The nanobody in this study covers a patch of strands and loops on a DUF4926 domain-containing protein from an Actinomycetota bacterium. The patch combines exposed hydrophobic side chains with several acidic ones and takes in the end of the target's chain. All structures and effects on binding described here are computed from modelled complexes, not measured.

Target sequence: MLTMDYRMVDVLNADQLEENDLIGIAESIVKIISITPTKEGFVLIHEDEYGEKDVLEIFDDEQFELFILE

Starting nanobody: QVQLQESGGGLVQAGGSLRLSCAASERIENFYVIGWFRQGPGKEREFAAAILLFDDGTYYADSVKGRFTISRDNDKNTVYLQMNSLKPDDTAVYYCAAFGRGSSGSIRYGNYYRYWGQGTQVTVSS

Backbone model:
Amino acid sequence: MLTMDYRMVDVLNADQLEENDLIGIAESIVKIISITPTKEGFVLIHEDEYGEKDVLEIFDDEQFELFILE
Amino acid sequence: QVQLQESGGGLVQAGGSLRLSCAASERIENFYVIGWFRQGPGKEREFAAAILLFDDGTYYADSVKGRFTISRDNDKNTVYLQMNSLKPDDTAVYYCAAFGRGSSGSIRYGNYYRYWGQGTQVTVSS
């Protein structure tokens, strides 16, 4: 696994998230693969640094740190 | 729409200093990264320095570390590049560039920068 240098550039509301965003979740940085609206927010499919995908339900009032690569 | 304008280039003797300015047509806080690239005679364009507007994080190419300092003045919508201890190898056209939301973004690679200035010539004589 290659070592990646990430830099935080913004803090986004849930409704500002986009596919391919690199965001912080539970002390990890993940890439957003898809975003689907729900009644109270969104469902994310995201991919970690090892290529493993997972699903996360988030609410409209949640905020996420946005990252870019150095 | 977004315009970047460099200034401050010129002719200077080796060991001298110059201060480049990059004035933006909108608030610089609207960008994630503003940086400087340079292209010397017969060379490819290369990264020189960048500043992250979120937290003032600064990044430098190894060839300029310790000699160049990037900074900003939000009130003037301007980013500066202070260039000290200049060498003939620093001779280049210096370009200001920026990117923000909507780019997948990387600080050191110019192909991720959406907005570019026209460039300002810096010539360092022996």
């Amino acid at each position: 696994m290659l070592t990646m240098d990430y830099r935080m550039v913004d803090v986004l509301n849930a409704d500002q998230l986009e596919e391919n965003d690199l965001i912080g979740i539970a002390e990890s940085i993940v890439k957003i693969i898809s975003i689907t609206p729900t009644k109270e927010g969104f469902v994310l499919i995201h991919e970690d640094e090892y290529g493993e995908k997972d699903v996360l339900e988030i609410f409209d009032d949640e905020q996420f740190e946005l990252f870019i690569l150095e | 729409q977004v315009q970047l304008q460099e200034s401050g280039g010129g002719l200077v003797q080796a060991g001298g200093s110059l201060r480049l300015s990059c004035a933006a047509s909108e608030r610089i806080e609207n960008f994630y990264v503003i940086g400087w690239f340079r292209q010397g005679p017969g060379k490819e364009r290369e990264f020189a320095a960048a500043i992250l507007l979120f937290d003032d994080g600064t990044y430098y190419a190894d060839s300029v570390k310790g000699r160049f300092t990037i900074s900003r003045d939000n009130d003037k919508n301007t980013v500066y590049l202070q260039m000290n201890s200049l060498k003939p190898d620093d001779t280049a056209v210096y370009y200001c560039a920026a990117f923000g939301r909507g780019s997948s973004g990387s600080i050191r690679y110019g192909n991720y920068y959406r907005y570019w200035g026209q460039g300002t010539q810096v010539t360092v004589s022996s």

Residues are numbered sequentially along each chain, without an antibody numbering scheme. At the start, the nanobody's CDR1 and CDR2 loops lie against the target strand from R7 to D10, while CDR3 reaches the acidic E18 and D21 and the terminal stretch I68, L69 and E70. Each variant is compared with the template, the best design so far, and its mutations carry forward only if it becomes the new template. Mutations are always in the nanobody and come in pairs, so an outcome belongs to both.

The first variant combines I107->G and Y112->P in CDR3. I107 rests against target R7, I68 and E70 and forms a backbone hydrogen bond with L69, whereas Y112 has no steady contact. The pair is predicted to be severely damaging, and no reliable complex emerges. Glycine removes a well-placed side chain and proline restricts the backbone, so either could unsettle the loop.

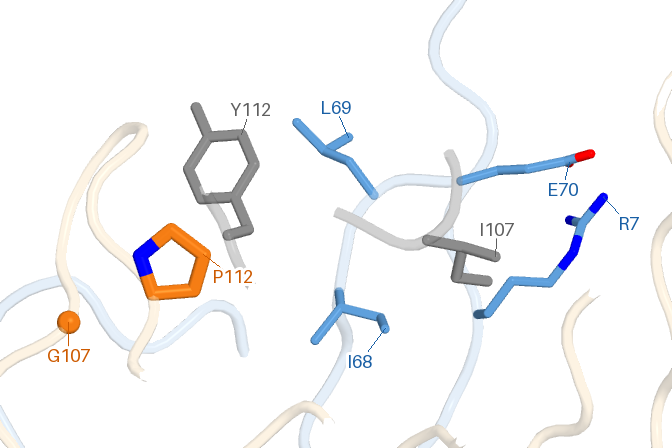
I107->G and Y112->P overlaid on the template's pose near target R7, I68, L69 and E70, with old side chains gray, new ones orange and target residues blue. The close-ups each come from a single predicted structure, whose polar contacts are dashed; the description keeps to bonds found in a majority of the models.

Next come Y59->F in CDR2 and S106->V in CDR3. Y59 lies against target R7 and E70 and hydrogen-bonds to R7, while S106 hydrogen-bonds to the backbone of E70. This variant is predicted to be advantageous and becomes the template. F59 keeps both packing partners without the hydrogen bond, and V106 now leans on target L69. A new hydrophobic contact may be worth more here than the bonds made by the two hydroxyls.

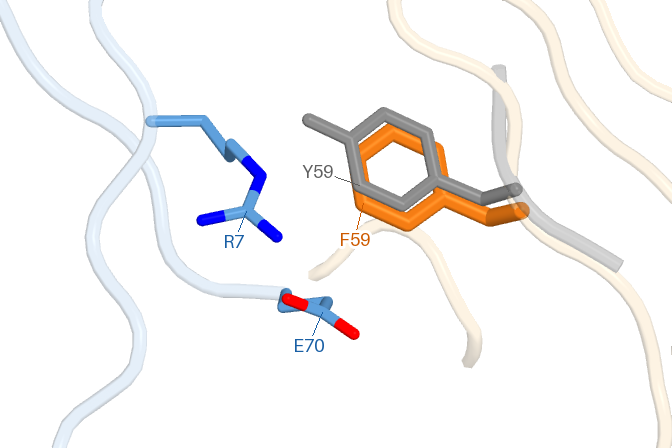
Y59->F beside target R7 and E70.

F59->L is then paired with S104->V. The F59 ring contacts target R7 and E70, and S104 only grazes I68. The change is predicted to be strongly advantageous, so the template now carries L59, V104 and V106. L59 touches only E70, and V104 just brushes N20. Elsewhere, nanobody F54 gains target V11 and T58 forms a backbone hydrogen bond to R7, while L52 loses V9. Since the new side chains touch so little, the benefit may come from CDR2 settling differently against the strand.

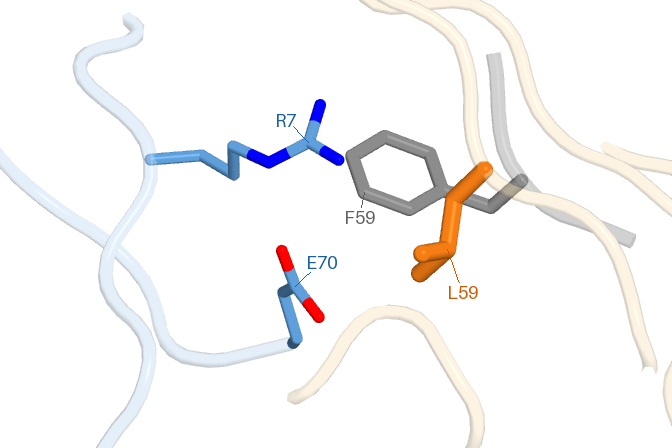
F59->L beside target R7 and E70.

The following variant introduces G57->R and R101->F. G57 sits at the fringe of target R7. R101 forms salt bridges with target E18 and D21, lies along E18 and hydrogen-bonds to the backbone of Q16. The result is predicted to be highly damaging, with no dependable binding pose. Phenylalanine cannot pair with the acidic residues, and an arginine at 57 may be repelled by R7.

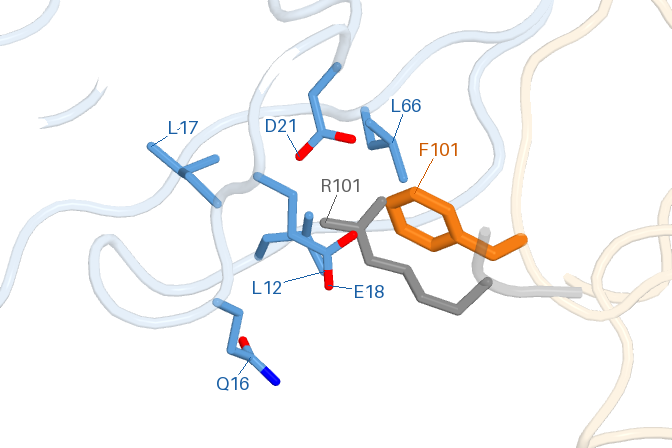
R101->F overlaid on the template's pose near target Q16, E18 and D21.

F54->L and R101->K each keep the general character of the original residue. F54 spans target M8 through V11, and R101 engages Q16, E18 and D21. Together they are predicted to be damaging. L54 reaches only M8 and V9, while K101 makes no salt bridge and merely skims L12 and Q16. Leucine apparently lacks the breadth of the ring, and lysine the forked tip that lets arginine bond to several partners.

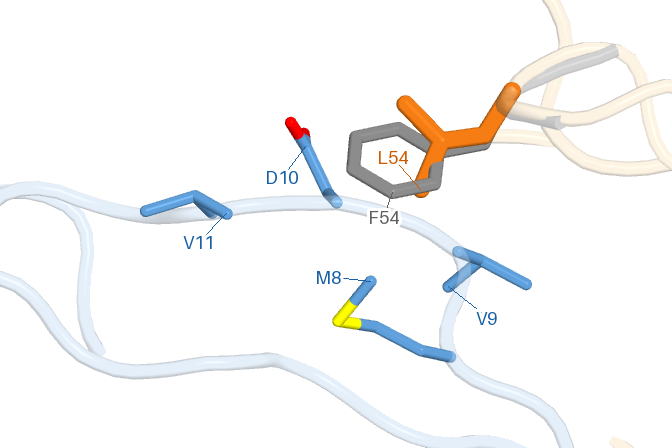
F54->L against target M8, V9, D10 and V11.

Within CDR3, R101->V replaces the arginine that bridges target E18 and D21, and V104->L enlarges a residue that hardly reaches N20. This combination is predicted to be damaging. L104 does find contacts with target D21, L66 and I68, but V101 has no lasting partner. The extra packing seems insufficient to repay the lost salt bridges.

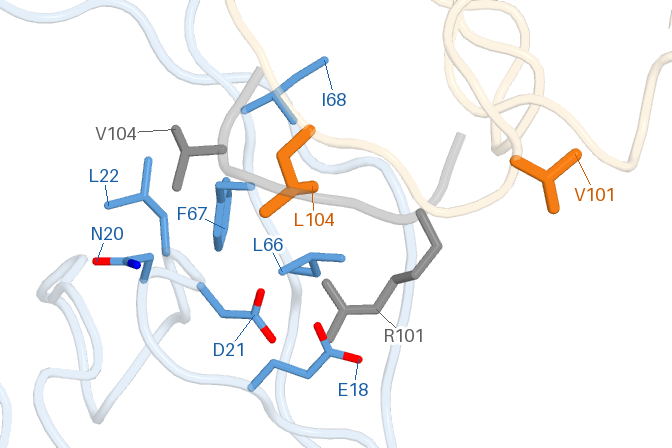
V104->L and R101->V near target E18, D21, L66 and I68.

Another variant makes V106->S and I107->A. V106 rests on target L69. In this template, I107 contacts R7, I68, L69 and E70 and makes backbone hydrogen bonds with the last two. The pair is predicted to be very damaging. S106 still touches L69 and recovers its bond to the E70 backbone, but A107 keeps only the backbone bond with L69. Nanobody F54 also loses V11, and T58 and R108 lose their backbone bonds to R7 and E70. The isoleucine's bulk probably helps seat both loops.

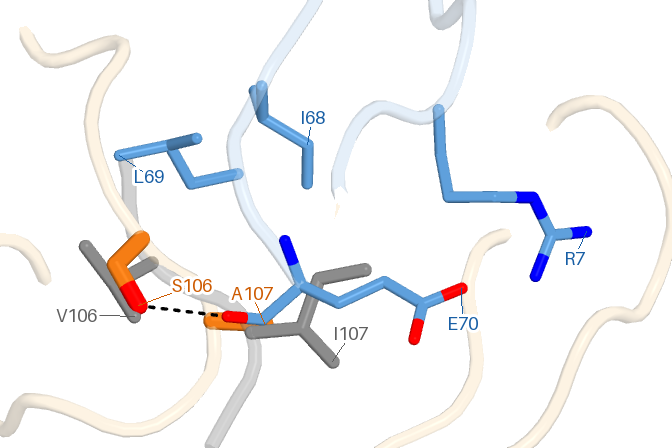
I107->A and V106->S near target R7, I68, L69 and E70.

Y32->K and R108->W alter CDR1 and CDR3. Y32 covers target V9, D10 and L66 and hydrogen-bonds to D10, while R108 lies against E70 and bonds to it backbone to backbone. The substitutions are predicted to be severely damaging, leaving the nanobody without a convincing placement. Lysine could in principle pair with D10, but it offers no flat surface to V9 and L66. Tryptophan, meanwhile, removes a positive charge beside the acidic chain end.

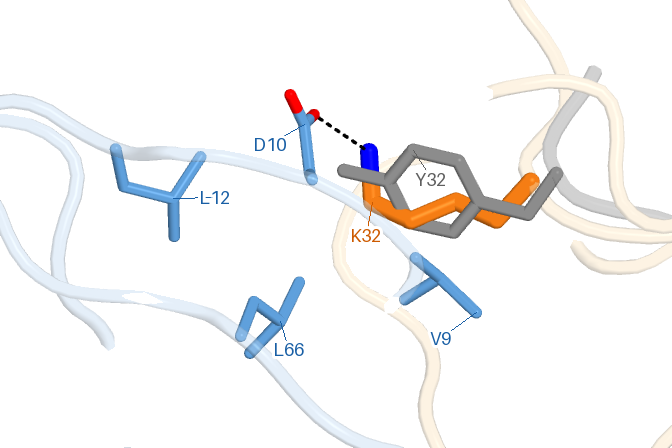
Y32->K near target V9, D10, L12 and L66.

L59->T shortens a side chain that touches target E70, and G105->F adds a ring where glycine makes a backbone hydrogen bond with L69. This variant is predicted to be strongly damaging, and its pose is uncertain. A side chain at 105 may hinder the close approach of the two backbones, though the threonine could also contribute.

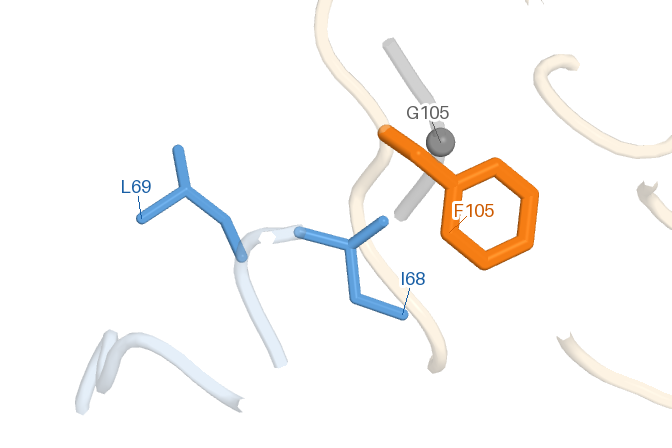
G105->F beside target I68 and L69.

L59->Q is tried with F99->P. L59 contacts target E70, and F99 in CDR3 sits against I68. Their replacement is predicted to be highly damaging, and no trustworthy complex results. Proline would strip an aromatic cover from I68 and could distort the base of CDR3, while glutamine makes position 59 polar.

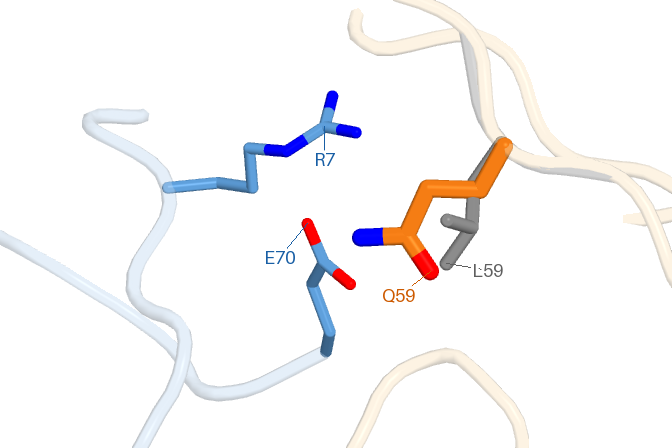
L59->Q overlaid on the template's pose near target R7 and E70.

The next pair is L59->I, at the contact with target E70, and R101->K, at the site formed by Q16, E18 and D21. Conservative as they look, they are predicted to be very damaging. I59 touches both R7 and E70, and nanobody R108 gains a salt bridge with E70, but K101 only grazes D10. Lysine again misses E18 and D21, suggesting that positive charge alone is not enough there.

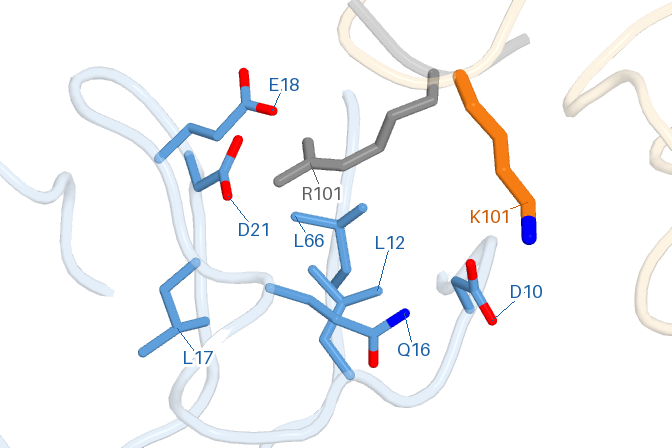
R101->K near target D10, Q16, E18 and D21.

L59->Y restores the starting residue next to target E70, while V106->N changes the residue resting on L69. The outcome is predicted to be heavily damaging. Y59 regains its packing and hydrogen bond with R7, N106 still touches L69, and nanobody L52 recovers V9. However, F54 loses V11, T58 loses its bond to R7, and I107 loses R7 too. CDR2 appears to slip back toward its starting arrangement, and asparagine is probably a poorer match for a leucine surface.

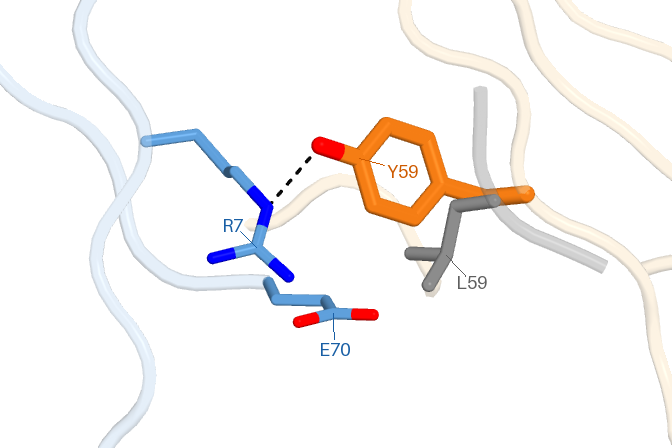
L59->Y beside target R7 and E70.

With G57->F and R101->T, the mutated sites are a glycine just within reach of target R7 and the arginine bound to Q16, E18 and D21. This too is predicted to be severely damaging. F57 contacts R7 and E70, nanobody L52 gains V9 and I68, and V104 gains L66. Yet T101 holds nothing steadily, F54 loses V11, and T58 and I107 both lose R7. The added packing apparently cannot offset an abandoned acidic site and a shifted CDR2.

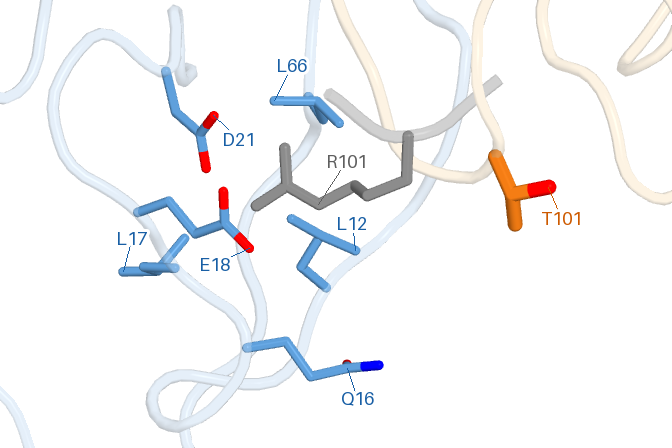
R101->T near target Q16, E18 and D21.

V106->L and I107->W enlarge two neighbours, the first resting on target L69 and the second fitted among R7, I68, L69 and E70. The enlargement is predicted to be strongly damaging, and the model finds no credible pose. Both residues remain hydrophobic, so shape is the likelier problem, with tryptophan perhaps too large for the space.

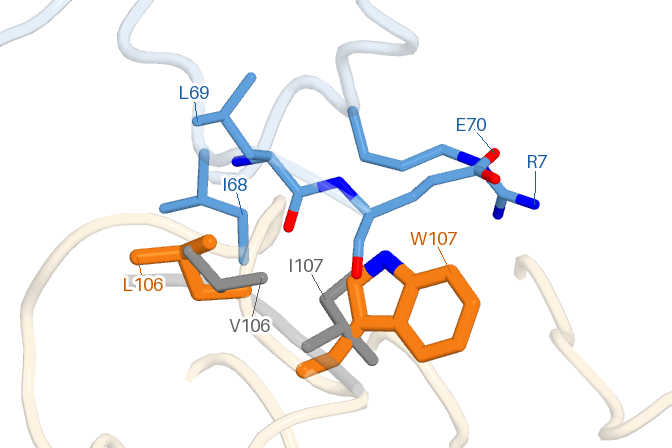
I107->W and V106->L overlaid on the template's pose near target R7, I68, L69 and E70.

V33->N changes a CDR1 residue in marginal contact with target I68, and R101->Q changes the partner of Q16, E18 and D21. The two are predicted to be highly damaging, with no well-defined complex. Glutamine can donate hydrogen bonds but has no charge for salt bridges, and asparagine may disturb packing beneath the loops.

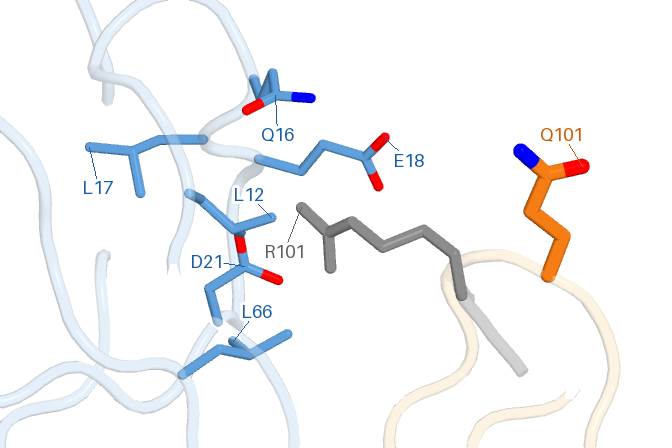
R101->Q overlaid on the template's pose near target Q16, E18 and D21.

F54->R and I107->G act on the ring covering target M8 through V11 and the isoleucine lodged between R7 and the chain end. This variant is predicted to be severely damaging and cannot be placed reliably. Two broad hydrophobic contacts are replaced at once, which any attraction between R54 and target D10 seems unable to make up for.

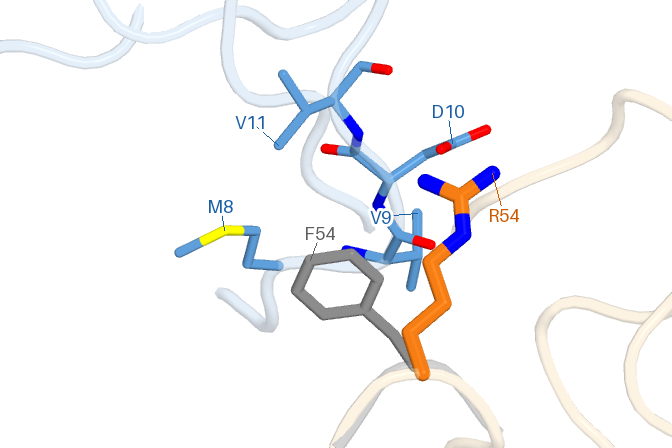
F54->R overlaid on the template's pose along target M8, V9, D10 and V11.

V106->N is combined with I107->V, at the residues that contact target L69 and, for I107, also R7, I68 and E70. The pairing is predicted to be very damaging, and the pose is again unresolved. Valine is only one carbon smaller than isoleucine, which could indicate a tight fit, but the polar N106 may share the responsibility.

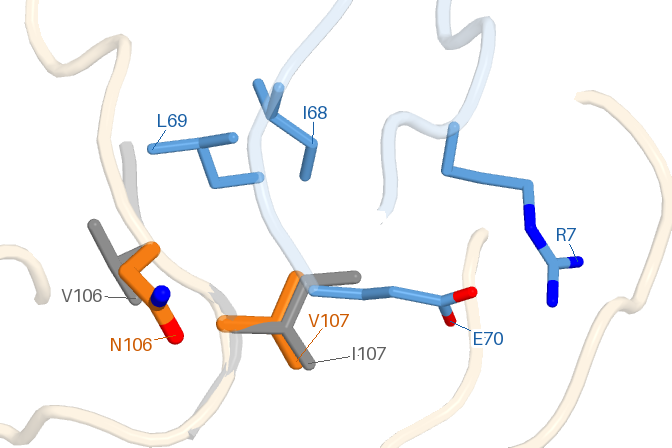
I107->V and V106->N near target R7, I68, L69 and E70.

L52->S and R108->S shorten the side chains lying against target R7 and E70, respectively. The double mutation is predicted to be strongly damaging, with no firm placement of the nanobody. Serine could preserve the backbone bond at 108, so the loss of side-chain packing or charge is the more plausible cause.

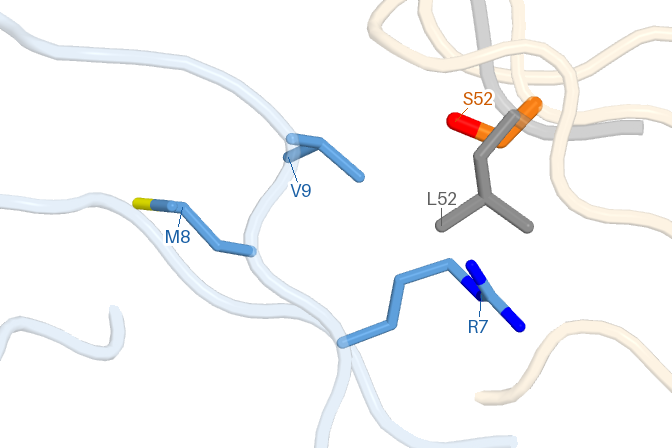
L52->S near target R7, M8 and V9.

G105->R and V106->M both face target L69, which G105 meets through a backbone hydrogen bond and V106 through its side chain. They are predicted to be highly damaging. R105 keeps the hydrogen bond and M106 still rests on L69, so the contacts do not explain this result.

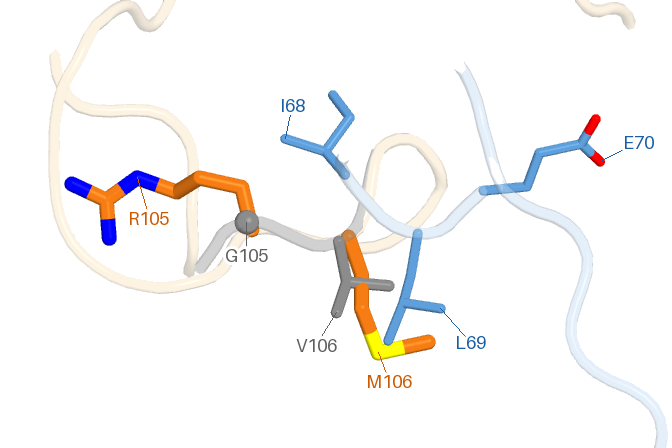
G105->R and V106->M near target I68, L69 and E70.

The best design overall is the template carrying Y59->L, S104->V and S106->V. It is predicted to bind much better than the starting nanobody, although its modelled interface is only moderately certain.

Final nanobody: QVQLQESGGGLVQAGGSLRLSCAASERIENFYVIGWFRQGPGKEREFAAAILLFDDGTLYADSVKGRFTISRDNDKNTVYLQMNSLKPDDTAVYYCAAFGRGSVGVIRYGNYYRYWGQGTQVTVSS

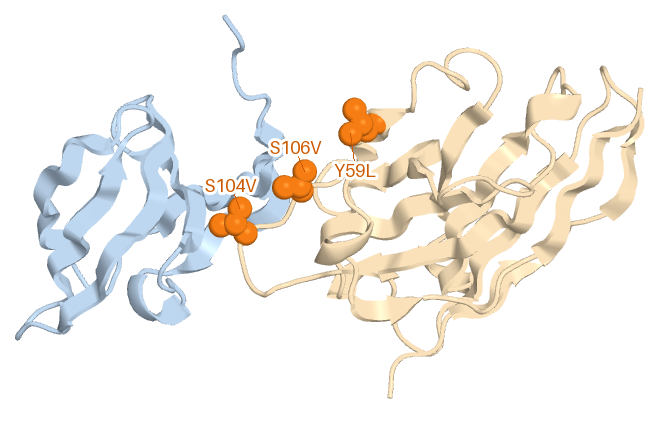
The final complex, with the target pale blue, the nanobody pale orange and side chains that differ from the start shown as orange spheres.

Against this target, the predictions favor a binder that holds three areas. Along the strand from target R7 to V11, they favor aromatic rings at nanobody positions 32 and 54, with the Y32 hydroxyl bonding to D10, and L52 and the T58 backbone meeting R7. At target E18 and D21, they favor arginine at 101, since every variant replacing it fares worse, even with lysine. At the target's chain end, they favor F99 on I68, isoleucine at 107, and L59 and R108 against E70, with the CDR3 backbone bonding to L69 and E70. Glycine at 105 and compact valines at 104 and 106 complete the preferred loop.

The predictions argue against resizing I107, adding bulk at G57 or G105, making the hydrophobic contacts polar, or trading the R101 salt bridges for extra packing. Because no mutation is tested alone, these preferences are inferences, best supported at 101 and 107, where several different replacements point the same way.